The target was a DUF1090 domain-containing protein from Enterobacteriaceae, possibly a single domain of the full protein. Its site was mostly helical, with many lysines and arginines and a patch of small residues. The starting binder was a 67-residue minibinder.

Target sequence: MKLSTTILTSMLILSPLEIVYAEKITTGCEAKRQNIERQLDYAQTYGNTHRVAGLQTALSKNSAYCTDAGLRAKQESDVRKKERKIEKRRQELAEARANGREDKIRNKERKLKKAQDELAEAKSIVNQ

Starting binder: VSIRDILDDDDDDDVERKLSRFAAANPDAYEYARGVSDDGYDDDFFDALDELLDRSGGSDALRRFFA

Every structure and outcome here came from a computational prediction, and none was measured in a lab.

At the start, the binder's run of aspartates, Asp8 through Asp14, faced target Lys82, Lys85, Lys88, Arg89, Lys111 and Lys114. Its third helix lay along the target from Asn48 to Thr57, and its Asp43 and Asp44 paired with target Lys81 and Lys74. Each candidate was built from, and compared with, the best design so far, called the working design.

## Candidate 1

Note that Asp38Ala, Asp39Gly, Gly40Thr and Tyr41Val together were expected to strengthen the complex. In this binder loop, Asp38 had rested against target Lys32 and Ile36 and hydrogen-bonded to Asn35. Ala38 instead made a backbone hydrogen bond to target Gln39, which Gly39 grazed. Binder positions 40 and 41 had no lasting contact before or after. No single change could take the credit, and all four entered the working design.

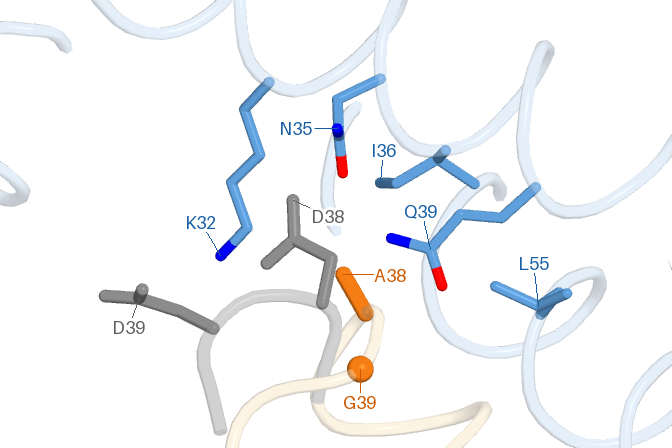
Asp38Ala and Asp39Gly, with old side chains in gray and new in orange, beside target Lys32, Asn35, Ile36 and Gln39 in blue. In every panel, a dashed line is a polar contact in that particular model; the description keeps to bonds found in a majority of the models.

## Candidate 2

The binder with Asp14Ser, Asp28Ile, Arg34Tyr and Gly35Asp was predicted to fall far short of the working design. It could not be placed reliably, so its contacts were unknown. Asp14 had formed a salt bridge with target Lys111, Asp28 had hydrogen-bonded to target His50, and Arg34 had leaned on target Arg51 despite their like charges. Gly35 had sat close to target Gly54 and Leu55, where a side chain may have been hard to accommodate.

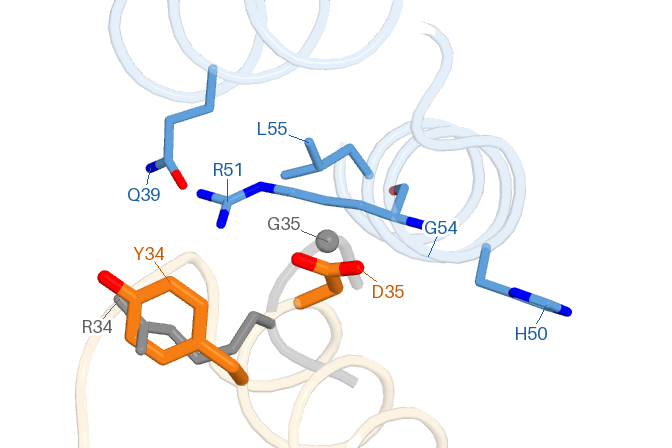
Gly35Asp and Arg34Tyr with target His50, Arg51, Gly54 and Leu55.

## Candidate 3

The Tyr32Phe, Arg34Gln, Gly35Asp and Asp44Leu variant showed greatly reduced predicted binding, with no dependable pose. Tyr32 had covered target Ala53 and Gly54, and Asp44 had made salt bridges to target Lys32 and Lys74, which leucine cannot form. As in the previous candidate, Arg34 was lost and Asp35 introduced, making both suspects.

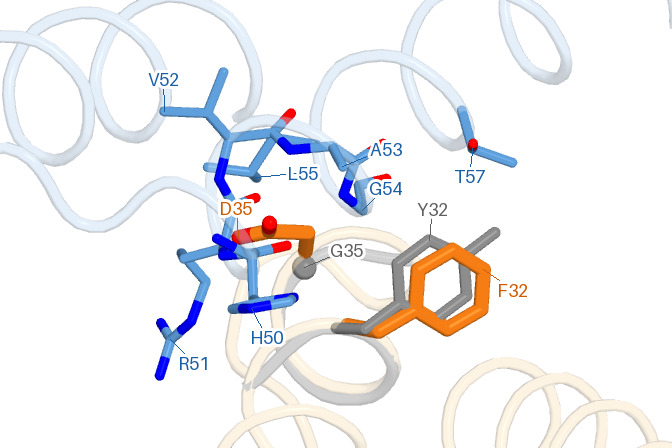
Tyr32Phe and Gly35Asp, overlaid on the earlier pose, with target Arg51, Ala53, Gly54 and Thr57.

## Candidate 4

The thing to know about Asp28Asn is that it left the modelled interaction about the same. Both side chains reached from the third helix to touch and hydrogen-bond to target His50, suggesting that this contact did not need a negative charge. The working design kept Asp28.

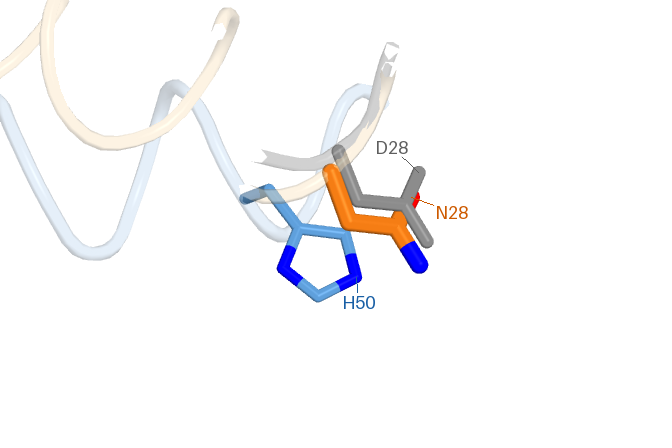
Asp28Asn beside target His50.

## Candidate 5

Glu16Leu was tried, and binding rose, per the model. Neither residue, in the binder's second helix, held a consistent target contact. Elsewhere, binder Asp8 gained a salt bridge to target Lys88, and binder Glu31 settled against target Asn48. Removing a negative charge near so many aspartates may have steadied the binder, but direct contacts did not explain the gain. Leu16 was carried forward.

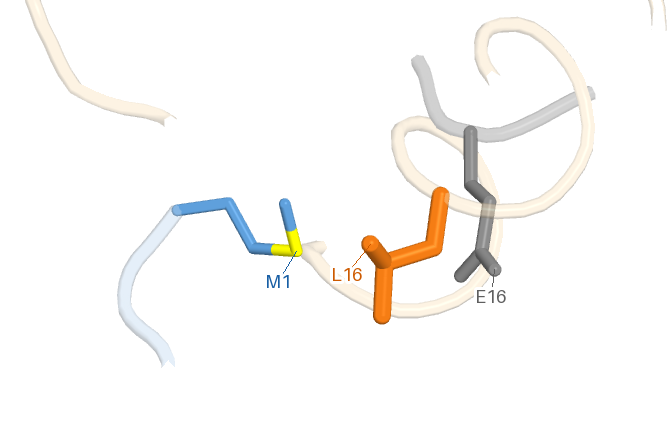
Glu16Leu shown with target Met1.

## Candidate 6

Asp8Ser, Leu16Ala, Glu31Val and Asp44Leu were expected to weaken the complex severely. No trustworthy pose emerged. Besides removing the new leucine, the changes took away the binder acids that had paired with target Lys88, Arg51 and Lys74, a plausible cost against such a basic surface.

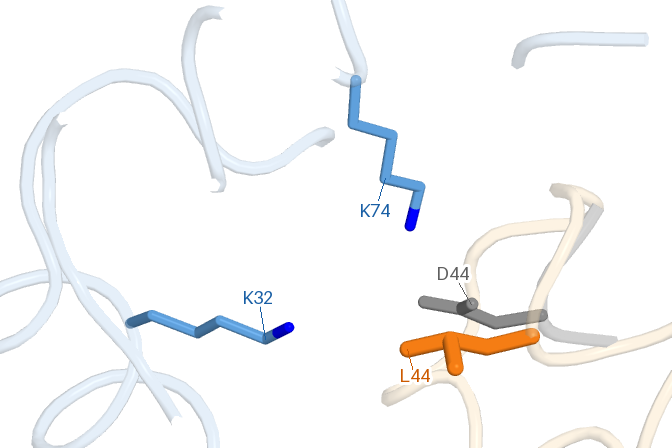
Asp44Leu, overlaid on the earlier pose, with target Lys32 and Lys74.

## Candidate 7

The binder with Asp8Glu, Asp9Gly, Asp11Asn and Asp44Gly underperformed the working design by a wide predicted margin. The pose moved, and these positions lost their salt bridges to target Lys88, Arg89 and Lys74. Asn11 only brushed target Arg89 and Lys111, while Glu8 found no stable partner despite keeping its charge. Binder Asp12 switched from target Lys82 to Lys85, suggesting that the acidic run had slipped out of register.

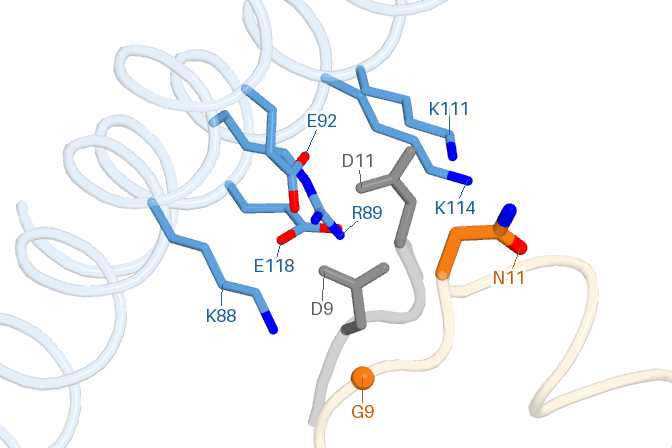
Asp9Gly and Asp11Asn with target Lys88, Arg89, Lys111 and Lys114.

## Candidate 8

The Arg4Tyr, Asp28His, Val36Ser and Asp43Arg variant showed much poorer computed binding, and its placement was uncertain. Val36 had nestled against target Gly54 and Thr57, with a backbone-to-backbone hydrogen bond to Gly54, and serine offered less nonpolar surface. Arg43 put a positive charge where Asp43 had paired with target Lys81. Any relief from removing binder Arg4, also near Lys81, did not rescue the set.

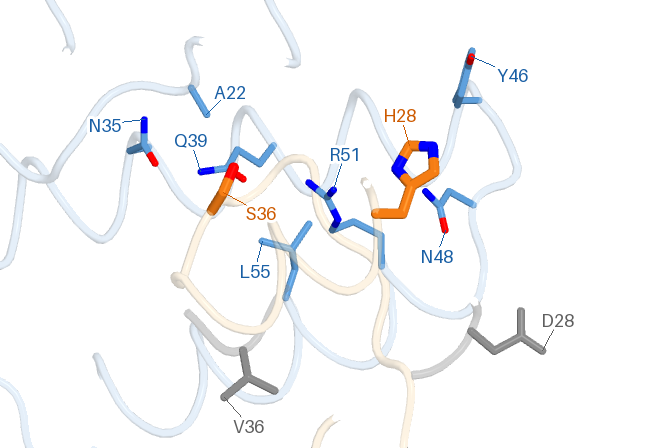
Val36Ser and Asp28His, overlaid on the earlier pose, with target Gln39, Asn48, Arg51 and Leu55.

## Candidate 9

The thing to know about Asp10Leu is that it sharply weakened the predicted interaction. This loop position kept its backbone hydrogen bond to target Lys85, but binder Asp8 lost its own, and binder Asp9 lost its salt bridge to target Arg89. Asp10 may therefore have helped hold its neighbors in place, even without a salt bridge to the target.

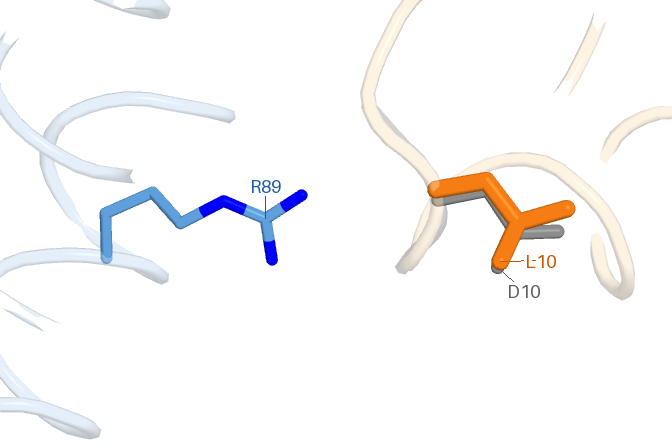
Asp10Leu with target Arg89.

## Candidate 10

With Asp9Glu, Asp12Glu, Leu16Val and Gly35Glu, modelled binding dropped steeply, leaving no reliable pose. Asp9 had paired with target Lys88 and Arg89, and Asp12 with target Lys82. Glutamate carries the same charge one carbon farther out, which may have spoiled the fit, though the changes at binder positions 16 and 35 could equally have been responsible.

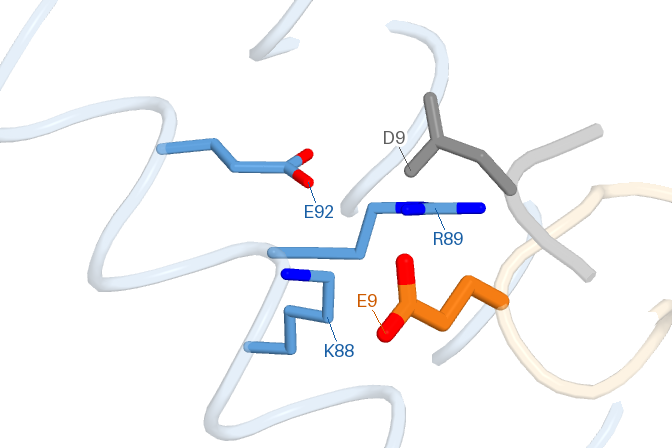
Asp9Glu with target Lys88, Arg89 and Glu92.

## Candidate 11

Note that Asp10Tyr, Gly35Leu, Val41Trp and Asp43Tyr were expected to leave the complex far weaker. In a shifted pose, Leu35 pressed against target Arg51, Gly54 and Leu55. Tyr43 traded the salt bridge with target Lys81 for contact with Lys74, Gln75 and Asp78. Tyr10 kept the backbone bond to target Lys85, and Trp41 found no regular partner. Binder Asp8 and Asp9 lost their respective bridges to target Lys88 and Arg89, and the added packing and new charge pairs elsewhere apparently did not compensate.

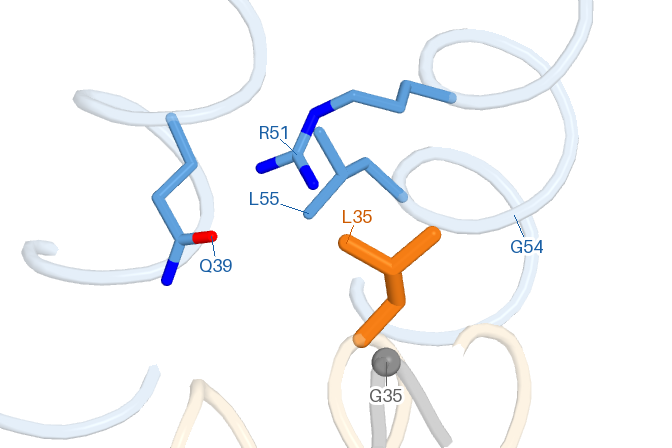
Gly35Leu with target Gln39, Arg51, Gly54 and Leu55.

## Candidate 12

The binder with Asp9Glu, Asp10Glu, Asp13Asn and Ala38Met was predicted to underperform the working design. Met38 added contact with target Lys32 and Asn35, but the pose changed. Glu9 lost the pairing with target Lys88 and Arg89 while staying near the like-charged Glu92. Glu10 made its backbone bond to target Lys111 instead of Lys85, and Asn13 gave up the bridge to target Lys114. Keeping the loop acidic seemed insufficient to keep it aligned.

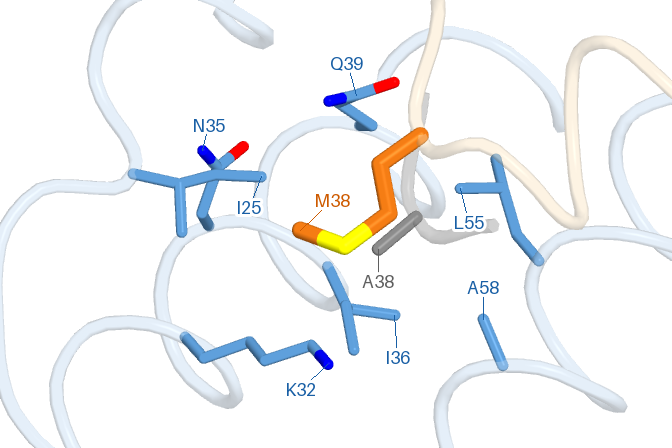
Ala38Met with target Lys32, Asn35, Ile36 and Gln39.

## Candidate 13

The Asp9Met, Gly35Trp, Gly39Gln and Asp42Tyr variant showed far lower predicted binding and could not be positioned with confidence. Methionine removed the charge that had engaged target Lys88 and Arg89. The other changes added bulk where the binder had only skimmed the target, possibly crowding the interface.

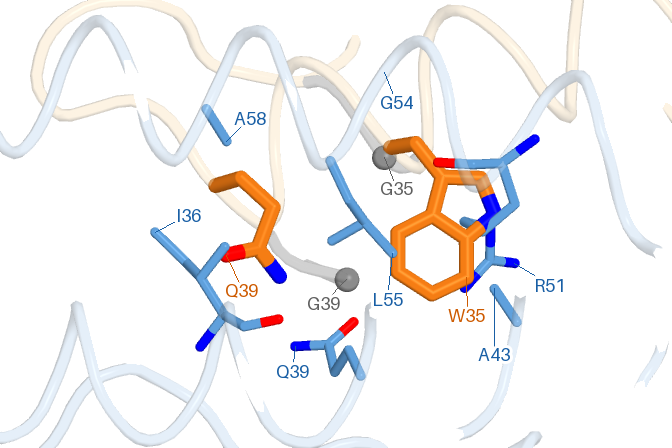
Gly39Gln and Gly35Trp, overlaid on the earlier pose, with target Gln39, Arg51, Gly54 and Leu55.

## Candidate 14

Taken together, Asp11Glu, Glu31Asp, Asp42Ser and Asp43Thr greatly weakened the computed interaction. Asp31 kept the salt bridge to target Arg51 but lost the hydrogen bond to Asn48, perhaps for lack of reach. Glu11 paired with target Arg110 instead of Arg89, and Ser42 and Thr43 held no persistent contact. The binder shifted, and its Asp8, Asp9 and Asp10 lost their backbone bonds to target Lys85 and Arg89.

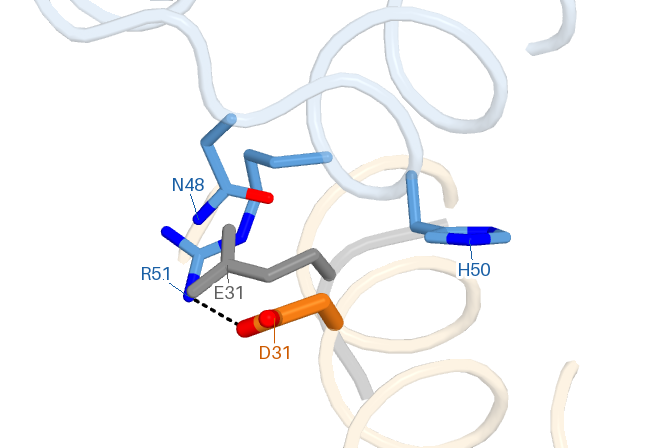
Glu31Asp with target Asn48, His50 and Arg51.

## Candidate 15

Asp12Asn, Asp13Leu, Asp28Ser and Asp44Glu were tried, and binding fell heavily, per the model. The first two removed the acids paired with target Lys82 and Lys114, while the others altered the partners of target His50 and Lys74. Lost charge pairing was a plausible cause, but there was no credible pose to check.

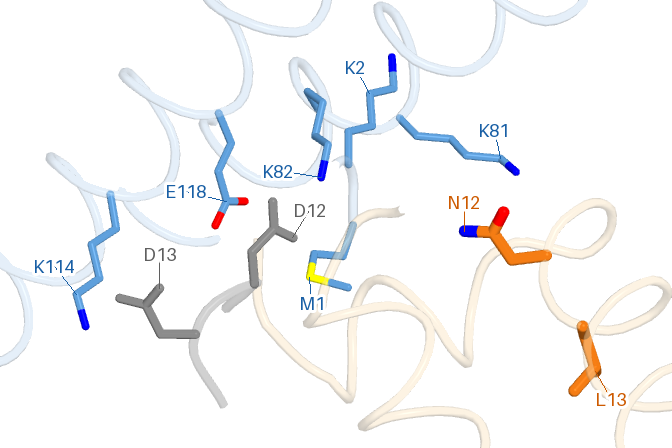
Asp12Asn and Asp13Leu, overlaid on the earlier pose, with target Lys82, Lys114 and Glu118.

## Candidate 16

Val41Gln was expected to weaken the complex. Neither loop residue consistently touched the target, so the effect appeared indirect. Binder Ala38 came away from target Ile36, binder Glu31 lost its packing against target Asn48, and binder Asp8 lost its backbone bond to target Lys85. Valine may have helped shape the loop.

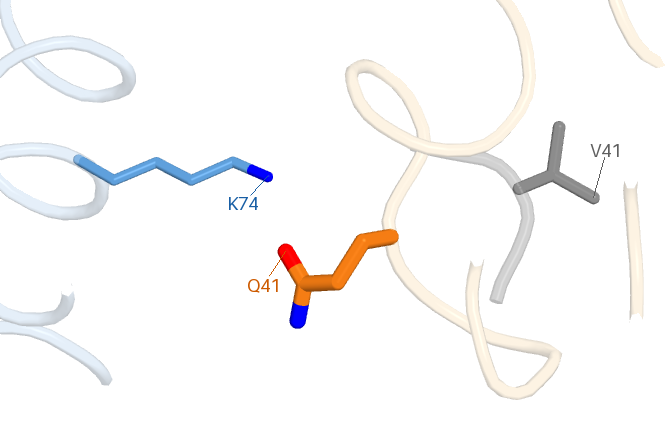
Val41Gln with target Lys74, the old binder overlaid on the new pose.

## What the predictions favored

The best design was candidate 5, which carried Glu16Leu, Asp38Ala, Asp39Gly, Gly40Thr and Tyr41Val and was predicted to bind better than the start.

Final binder: VSIRDILDDDDDDDVLRKLSRFAAANPDAYEYARGVSAGTVDDDFFDALDELLDRSGGSDALRRFFA

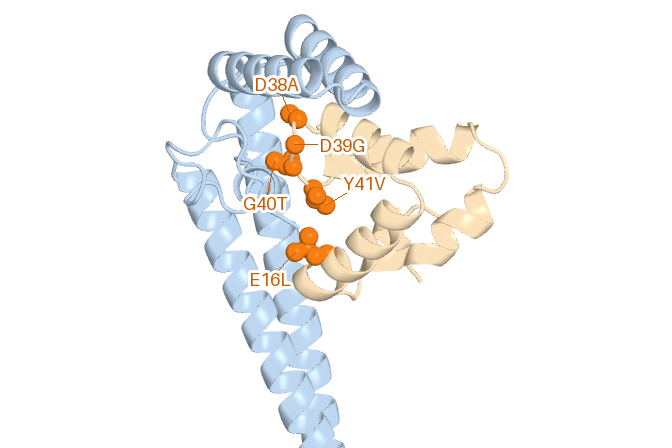
The whole final complex, with the target in pale blue, the binder in pale orange and side chains that differ from the start as orange spheres.

The predictions favored short acidic side chains at binder positions 8 through 13, facing target Lys82, Lys85, Lys88, Arg89 and Lys114, although only Asp10 was tested alone. Binder Asp43 and Asp44 extended that charge pairing to target Lys81 and Lys74.

Along the third helix, the favored binder had aspartate or asparagine at position 28 for target His50, Glu31 for target Asn48 and Arg51, and Tyr32 and Val36 covering the small residues around target Gly54. In the following loop, Ala38 met target Ile36 and Gln39, and Thr40 rested on target Lys24. Away from direct contact, nonpolar Leu16 and Val41 were preferred over glutamate and glutamine, respectively.

The changes to avoid, on these predictions, were neutralizing or lengthening the interface aspartates and giving binder Gly35 a charged or bulky side chain, with the caveat that nearly all of that evidence came from combined changes. Extra packing did not pay off when the acidic run lost its alignment with the target's basic residues.